Student: The target is a bacterial RidA family protein: MSISIRHDPFPVKAPYHGIYAHGVETRAGARMLHISGQVGESPEGDLPADFRGQCHQALLNLASVLAGAGMGLKDIVKMSFYLVRREDMSTLVEVRKEHLEGVRPAVTTLFVAGLVSSQWLVEIEATACAG

The starting design is a 70-residue minibinder: DDDDDDDDDDDDLDAREKRRRLAAYADLLRSIAKLIVRLVAKGRSPSELAFAISAFRRVFRVFLRVLASS

Backbone model:
């Protein structure tokens, strides 16, 4: 039996591109992991200069946090993407597909005035749920 | 020295958690390998491949550490 149920109910417009769900309901008693925002900094402290590199690294950091708790990207029920520059949106969609194919969490994507460091172009937070 | 940890009912829980983590790291390694294959097929830049290979190496080292832990 599935640990989570996805809801895309009428009368809400269908999720763009089918890559997220409007709602993700989780079962009582499942393990929940609330994940701090991940930025594009490697474990060694390297920060790629461009958005694509930072986005790849942030998603891998997120996947690594999940794996440390015995979970994976498929267990994500909610994600938020915080971007600084509007021109990065198309690259976000591309990189996201490369990492999250088939994963349909509830998603919020925002453009913010800035992140804690002026060098950070993306921050990704998530919550996961597994048995 | 004493190599025992906190063994009782916690050993069964620890073994279960270790198995979950090992399975999760194995799945992550598989996902990174698939990402590398896709990036090669798309003709992506050497720097994009280098980040994925570095990530694979880091996760593999963690996997081995978890495998060896008690």
């Amino acid at each position: 039996m599935s640990i989570s149920i996805r809801h895309d109910p009428f009368p809400v417009k269908a999720p763009y591109h089918g890559i997220y769900a409007h709602g993700v309901e989780t079962r009582a008693g499942a393990r929940m992991l609330h994940i701090s925002g991940q930025v594009g900094e490697s474990p060694e402290g390297d920060l790629p200069a461009d958005f694509r590199g930072q986005c790849h690294q942030a998603l891998l950091n997120l996947a690594s946090v999940l794996a440390g708790a015995g979970m994976g990207l498929k267990d994500i029920v909610k994600m938020s993407f915080y971007l600084v520059r509007r021109e990065d949106m198309s690259t976000l969609v591309e990189v996201r597909k490369e990492h999250l194919e088939g994963v349909r969490p509830a998603v919020t994507t925002l453009f913010v005035a800035g992140l804690v460091s002026s060098q950070w172009l993306v921050e990704i937070e998530a919550t996961a749920c597994a048995g | 020295d004493d190599d025992d940890d906190d063994d009782d009912d916690d050993d069964d829980l620890d073994a279960r958690e270790k198995r979950r983590r090992l399975a999760a790291y194995a799945d992550l390694l598989r996902s990174i390998a698939k990402l590398i294959v896709r990036l090669v097929a798309k003709g992506r830049s050497p720097s994009e491949l280098a980040f994925a290979i570095s990530a694979f190496r880091r996760v593999f080292r963690v996997f081995l550490r978890v495998l060896a832990s008690s």

Where do they meet?

Tutor: The binder's two helices lie against a mostly helical surface. The target offers a patch of small residues from Ala63 to Gly70, a hydrophobic Leu60 flanked by polar Gln57 and Ser64, and a charged region around Arg52 and Glu98. All structures and effects on binding here are computed, not measured. Each mutant is built on and compared with the best design so far, the reference.

Student: Binder Leu28 rests on target Ala63, and binder Ile32 on target Leu60. How would p.Leu28Lys with p.Ile32Val change the interaction?

Tutor: It is predicted to weaken greatly, leaving no reliable bound arrangement. Burying a lysine's charge may be costly, and valine may reach Leu60 less well.

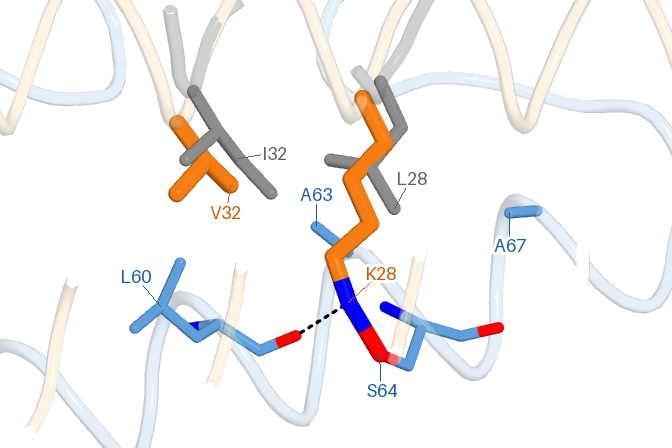
The p.Leu28Lys and p.Ile32Val sites, with old side chains gray, new ones orange, and target Leu60, Ala63, Ser64 and Ala67 blue. Dashes in these pictures mark polar contacts in a single prediction; the text follows the consensus of the predictions, so the two can differ.

Student: Binder Arg21 hydrogen-bonds to the target's Gly68 backbone, Ala24 sits against target Ala67, Gly70 and Met71, and Arg44 pairs with target Glu94 and Glu98. Does binding rise after p.Arg21Lys, p.Ala24Gly and p.Arg44Asn?

Tutor: No, predicted binding falls. Lys21 and Gly24 only graze the target, and Asn44 makes no lasting contact. These losses apparently outweigh gains elsewhere, including a salt bridge from binder Arg38 to target Glu101.

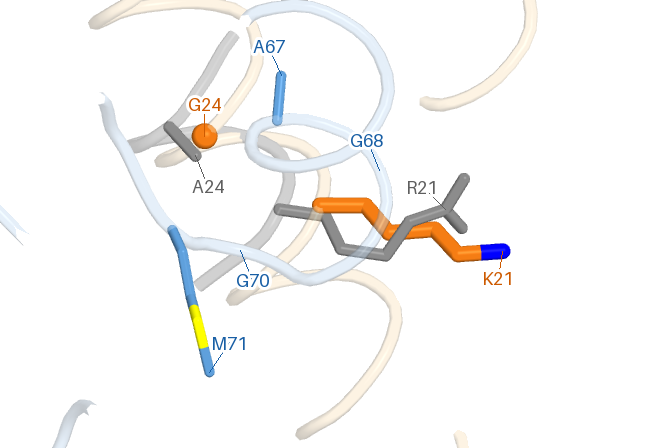
The p.Ala24Gly and p.Arg21Lys sites beside target Ala67, Gly68, Gly70 and Met71.

Student: Binder Ala15 and Leu29 have no stable target contacts. Is p.Ala15Glu with p.Leu29Met an improvement or a regression?

Tutor: Neither; modelled binding is on par, so the reference stays. The new side chains don't engage the target either, which probably explains it.

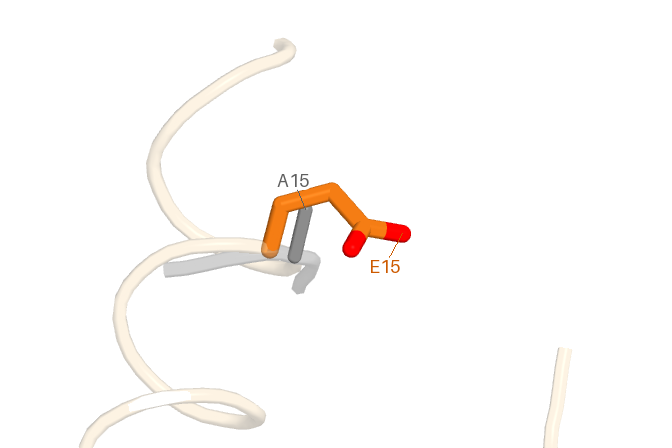
The p.Ala15Glu site, with no target residue near enough to draw.

Student: Binder Arg20 lies against the like-charged target Arg31, and Ala24 against the small-residue patch. What would p.Arg20Lys with p.Ala24Asn do to the interaction?

Tutor: It would weaken sharply in the prediction, with no convincing placement of the binder. Lysine keeps the charge, so I suspect asparagine is too bulky and polar for alanine's niche, though the two effects aren't separated.

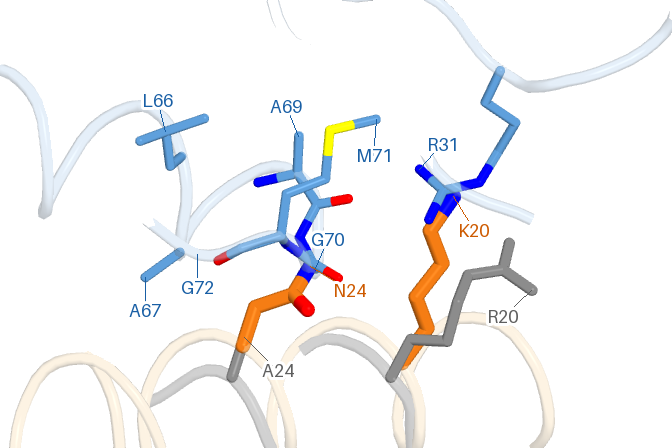
The p.Ala24Asn and p.Arg20Lys mutant laid onto the earlier design's pose, near target Arg31, Ala67, Gly70 and Met71.

Student: Binder Ala55 just brushes target Leu60, and Phe63 has no steady partner. Does binding rise with p.Ala55Gln and p.Phe63Tyr?

Tutor: Yes, it is predicted to rise, and this becomes the reference. Gln55 lies on target Leu60 and hydrogen-bonds to Gln57 and Ser64 beside it, while Tyr63 stays unengaged. Glutamine's length and amide tip seem suited to this mixed surface, although it isn't tested alone.

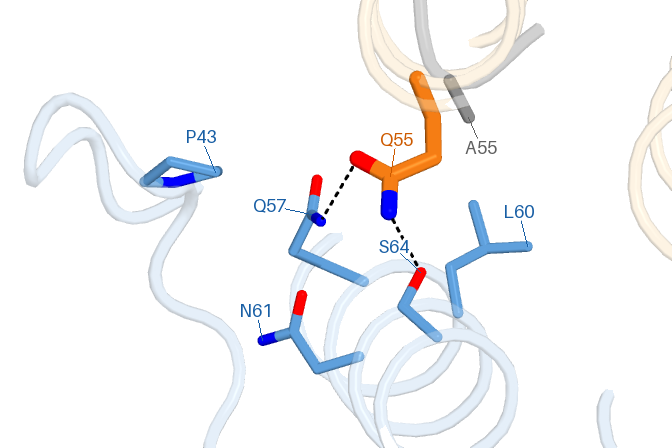
The p.Ala55Gln site among target Gln57, Leu60 and Ser64.

Student: Binder Ala24 contacts target Ala67 and Gly70, and Tyr25 covers target Ala67 and Gly68. Is p.Ala24Gly with p.Tyr25Leu an improvement or a regression?

Tutor: A large predicted regression, without a dependable complex. Glycine removes a methyl group and tends to loosen helices, while leucine may cover this shallow patch less well than a flat ring.

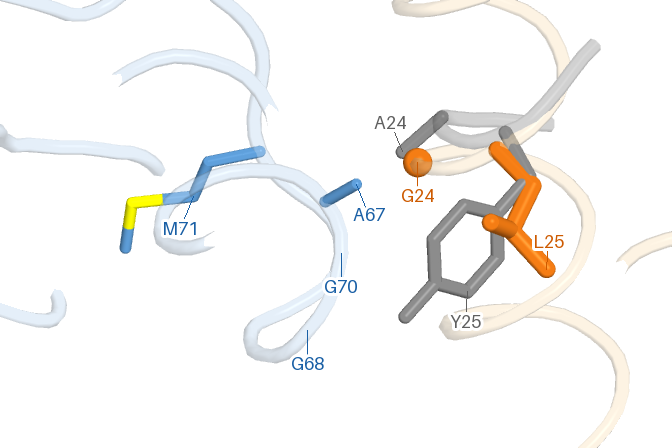
The p.Ala24Gly and p.Tyr25Leu sites facing target Ala67, Gly68 and Gly70.

Student: Binder Arg38 hydrogen-bonds to the target's Glu98 backbone, while Arg58 touches target Pro43 and forms a salt bridge with target Glu44. How would p.Arg38Tyr with p.Arg58Lys affect the interaction?

Tutor: It is expected to weaken severely, and no trustworthy pose emerges. Tyrosine lacks arginine's charge and flexibility, and lysine has less reach, so either could disturb these polar links.

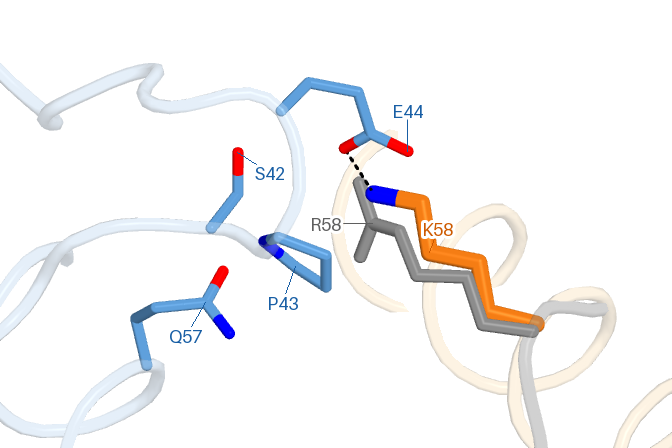
The p.Arg58Lys site near target Pro43 and Glu44.

Student: Binder Arg44 pairs with target Glu94 but lies against the positive target Arg52. Binder Phe51 skims target Gln57 and Leu60, and Arg58 retains the contacts just described. Does binding rise after p.Arg44Glu, p.Phe51Ile and p.Arg58Tyr?

Tutor: Yes, computed binding rises, and all three carry forward. Ile51 nestles against target Pro48, Gly53 and Gln57, Tyr58 rests on target Pro43, and binder Glu44 has no persistent contact. Closer packing and relief of charge repulsion may together outweigh the lost salt bridges.

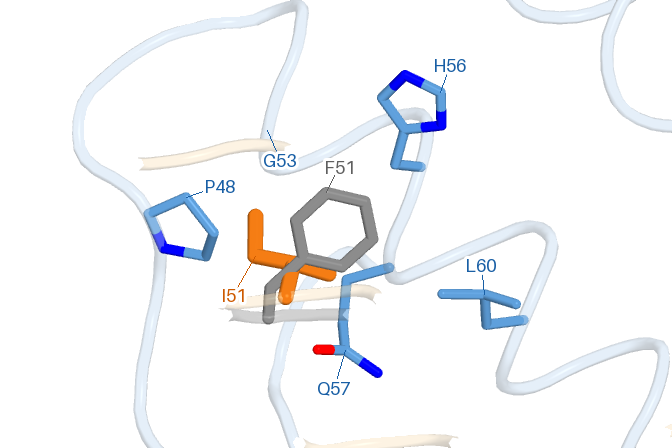
The p.Phe51Ile site among target Pro48, Gly53, Gln57 and Leu60.

Student: Binder Arg21 bonds to the target's Gly68 backbone, and Arg38 holds target Glu98 by both backbone hydrogen bond and salt bridge. Is p.Arg21Lys with p.Arg38Ile a gain or a setback?

Tutor: A setback in predicted binding. Lys21 hardly reaches the target, and Ile38 touches Glu98 without either polar link. Arginine's long reach and hydrogen-bond donors probably matter at one or both sites.

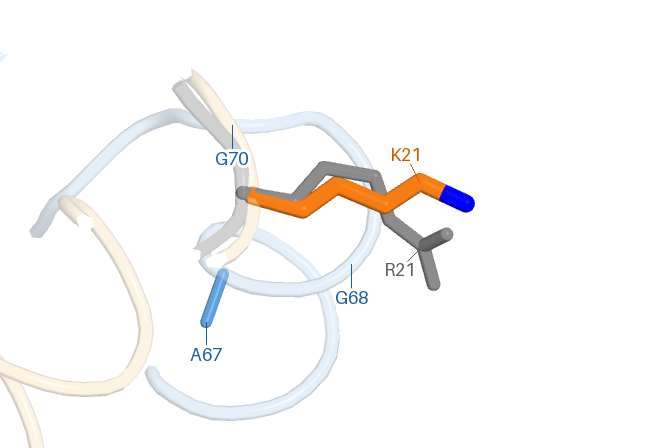
The p.Arg21Lys site beside target Ala67, Gly68 and Gly70.

Student: Binder Arg21 and Ala24 meet the small-residue patch, and Ala52 grazes target Leu60. How would p.Arg21Leu, p.Ala24Pro and p.Ala52Gly change the interaction?

Tutor: The modelled interaction becomes much weaker. Pro24 still touches target Ala67 and Gly70, but Leu21 and Gly52 disengage, and binder Arg20 leaves target Arg31. Besides the lost hydrogen bond, proline and glycine may destabilize their helices.

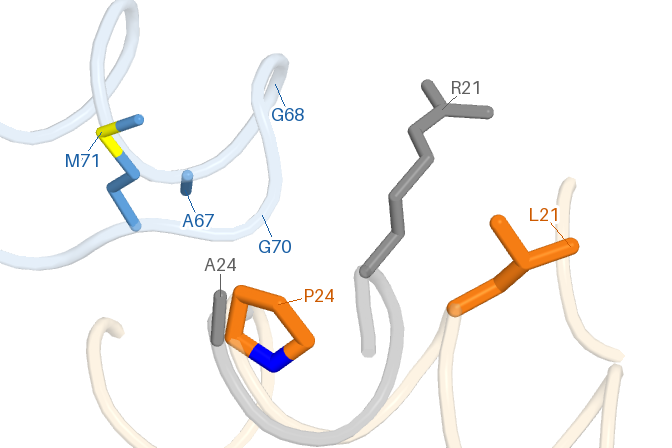
The p.Ala24Pro and p.Arg21Leu sites opposite target Ala67, Gly68 and Gly70.

Student: Binder Asp10 and Leu64 have no regular partners on the target. Does binding rise after p.Asp10Pro and p.Leu64Lys?

Tutor: No, it stays flat in the prediction, and neither is kept. Both positions remain unengaged. Elsewhere, binder Gln55 reaches target Pro43 and binder Arg61 pairs with target Glu44, without evident benefit.

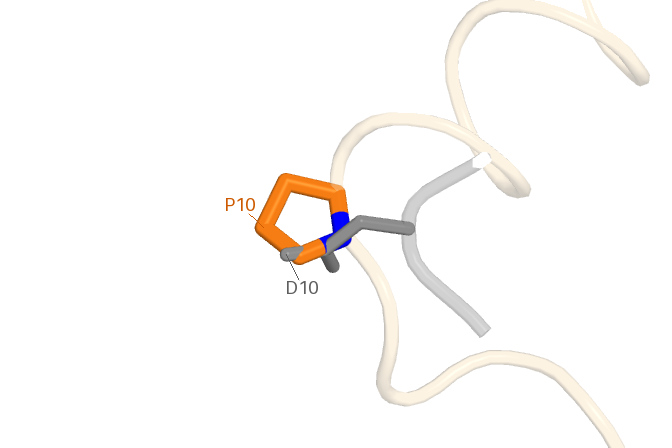
The p.Asp10Pro site, with no target residue close enough to show.

Student: Binder Leu28 touches target Ala63 and Ser64, Glu48 touches target Arg52 and hydrogen-bonds to target His56, and Gln55 bonds to target Gln57 and Ser64. Do p.Leu28Ile, p.Glu48Asp and p.Gln55Asp give an improvement or a regression?

Tutor: A major predicted regression, with the binder's position left uncertain. Aspartate is shorter than glutamine and lacks its hydrogen-bond donor, which may hurt at 55. The two conservative swaps could also contribute.

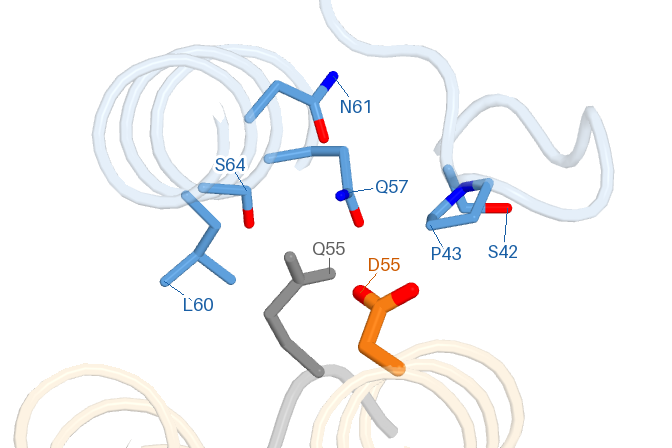
The p.Gln55Asp site near target Gln57, Leu60 and Ser64.

Student: Binder Tyr25 covers target Ala67 and Gly68, and Ile32 meets target Leu60. What would p.Tyr25Arg with p.Ile32Met do to the interaction?

Tutor: It is predicted to weaken greatly, despite some added packing elsewhere. Arg25 keeps Ala67 but loses Gly68, Met32 still meets Leu60, and binder Glu48 approaches the like-charged target Glu98. Losing the ring may matter, but these modest shifts don't fully explain the drop.

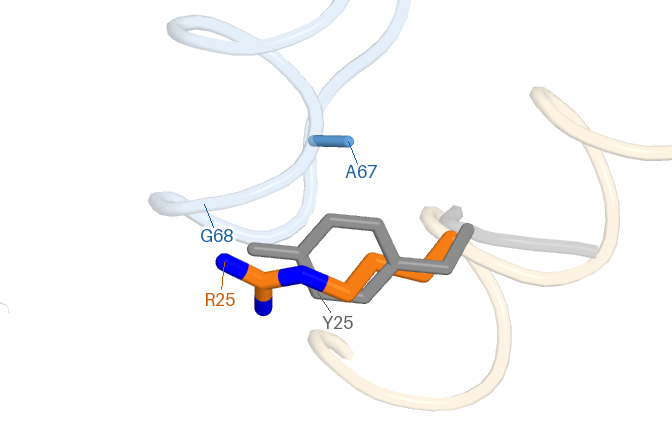
The p.Tyr25Arg site beside target Ala67 and Gly68.

Student: Neither Leu13 nor Ser47 of the binder consistently touches the target. Does binding rise with p.Leu13Arg and p.Ser47Gln?

Tutor: No, computed binding is about level, so the reference stands. Arg13 stays free, Gln47 hydrogen-bonds to target Asp50, and the extra contacts of binder Gln55 and Arg61 appear again. The new polar bonds may merely replace bonds to water.

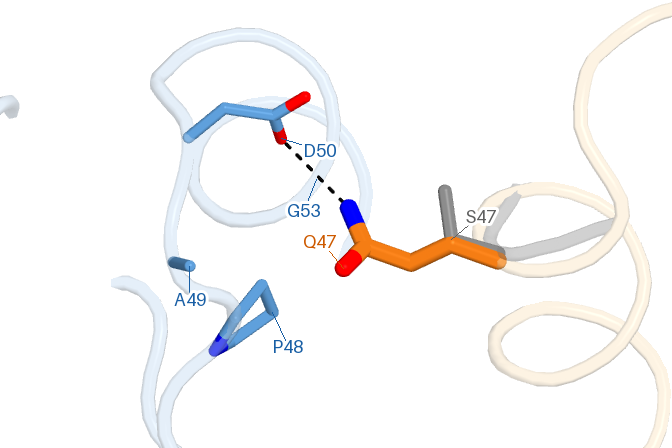
The p.Ser47Gln site near target Pro48, Asp50 and Gly53.

Student: Binder Arg21 and Arg38 bond to target Gly68 and Glu98 respectively, and Ile51 fits against target Pro48, Gly53 and Gln57. Is the p.Arg21Gln, p.Arg38Met and p.Ile51Met mutant better or worse?

Tutor: Far worse in predicted binding. Gln21 preserves the backbone bond, but Met38 only leans on Glu98, and Met51 shifts to target His56 and Gln57. Lost polar links at 38 and altered fit at 51 are plausible causes.

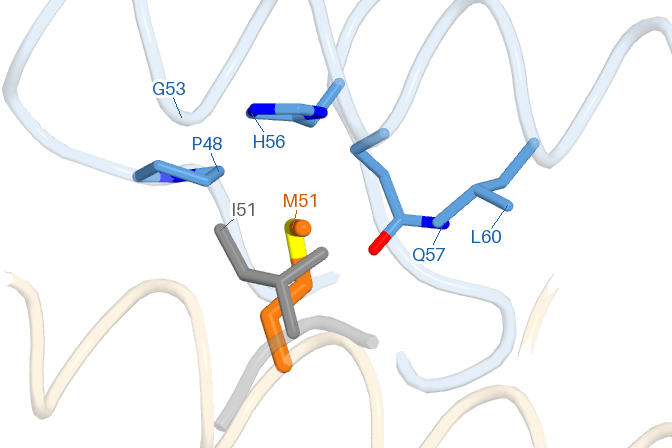
The p.Ile51Met site among target Pro48, Gly53, His56 and Gln57.

Student: Binder Glu48 lies against target Arg52 and hydrogen-bonds to target His56, while Leu67 has no stable contact. How would p.Glu48Ser with p.Leu67Glu change the interaction?

Tutor: It is predicted to strengthen, making this the reference. Ser48 only brushes those residues, and Glu67 stays unengaged. However, binder Leu28 now reaches target Ala67, binder Leu39 target His56, and binder Glu44 target Arg52. A smaller residue at 48 may let the binder settle closer, though Glu67 could contribute indirectly.

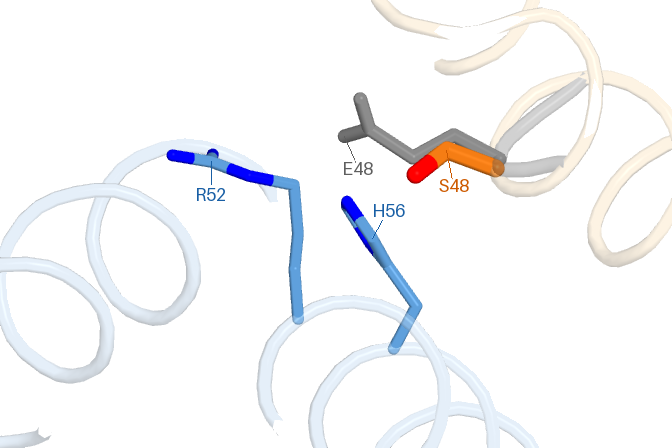
The p.Glu48Ser site beside target Arg52 and His56.

Student: Binder Asp9 and Ser47 lack lasting target contacts. Does binding rise after p.Asp9Thr and p.Ser47Gln?

Tutor: No, it is expected to stay about the same, and neither carries forward. Thr9 remains free, and Gln47 skims target Pro48, Asp50 and Gly53. Binder Arg61 loses its salt bridge to target Glu44, again suggesting that this pair matters little.

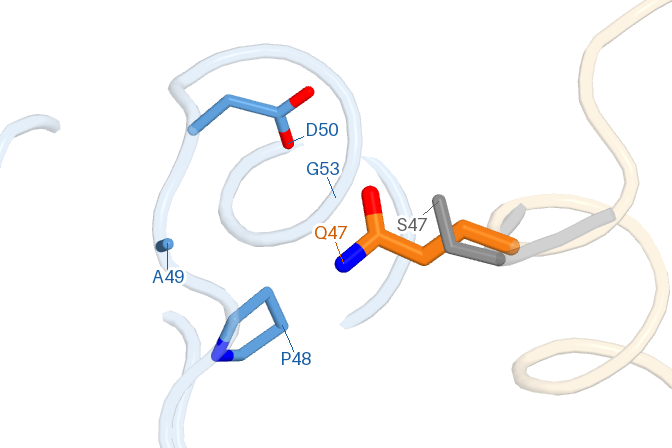
The p.Ser47Gln site facing target Pro48, Ala49, Asp50 and Gly53.

Student: Binder Ala24 sits on target Ala67 and Gly70, Ser48 grazes target Arg52 and His56, and Gln55 spans target Pro43, Gln57, Leu60 and Ser64. Do p.Ala24Thr, p.Ser48Glu and p.Gln55Ile make an improvement or a regression?

Tutor: A steep regression in modelled binding, with no credible docking. Isoleucine cannot make glutamine's side-chain hydrogen bonds, threonine may crowd the patch, and restoring Glu48 may undo the closer fit.

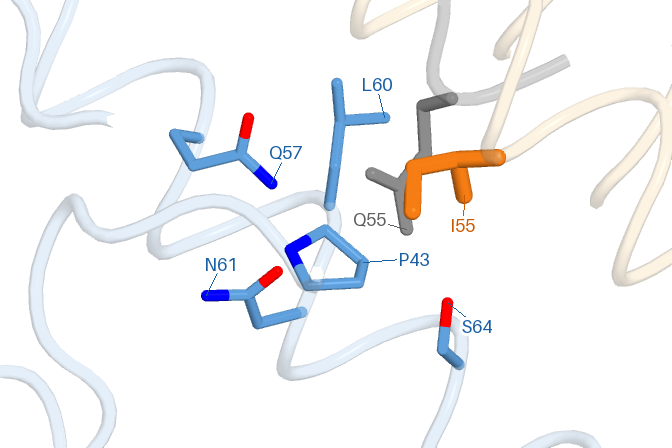
The p.Gln55Ile site among target Pro43, Gln57, Leu60 and Ser64.

Student: Which design is best overall?

Tutor: The one carrying p.Arg44Glu, p.Glu48Ser, p.Phe51Ile, p.Ala55Gln, p.Arg58Tyr, p.Phe63Tyr and p.Leu67Glu. Its interface is confidently modelled, and its predicted binding is far better than the starting design's. Its sequence is: DDDDDDDDDDDDLDAREKRRRLAAYADLLRSIAKLIVRLVAKGESPSSLAIAISQFRYVFRVYLRVEASS

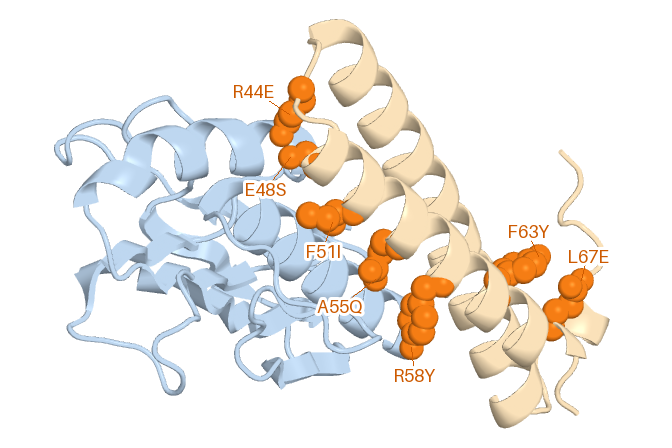
The whole final complex, with the target pale blue, the binder pale orange, and side chains that differ from the start as orange spheres.

Student: What does this target want from a binder?

Tutor: Mutations always come in groups here, so individual preferences are inferences. On the binder's first helix, the predictions favor Arg21, a small Ala24 and an aromatic Tyr25 against the target's Ala67 to Gly70 stretch. They also favor hydrophobic Leu28 and Ile32 over target Ala63 and Leu60, and Arg38 for polar bonds to target Glu98.

On the second helix, they favor a small Ser48, a branched Ile51 beside target Gly53, and Gln55 bridging target Gln57 and Ser64, with Tyr58 accommodated on target Pro43. In the binder's loop, Glu44 ends up pairing with target Arg52 and hydrogen-bonding to target His56.

They argue against replacing Ala24, putting charge at binder positions 25, 28 or 55, and trading Arg38 for an uncharged residue. Extra polar contacts at the rim, from binder positions 47 and 61, bring no clear predicted gain.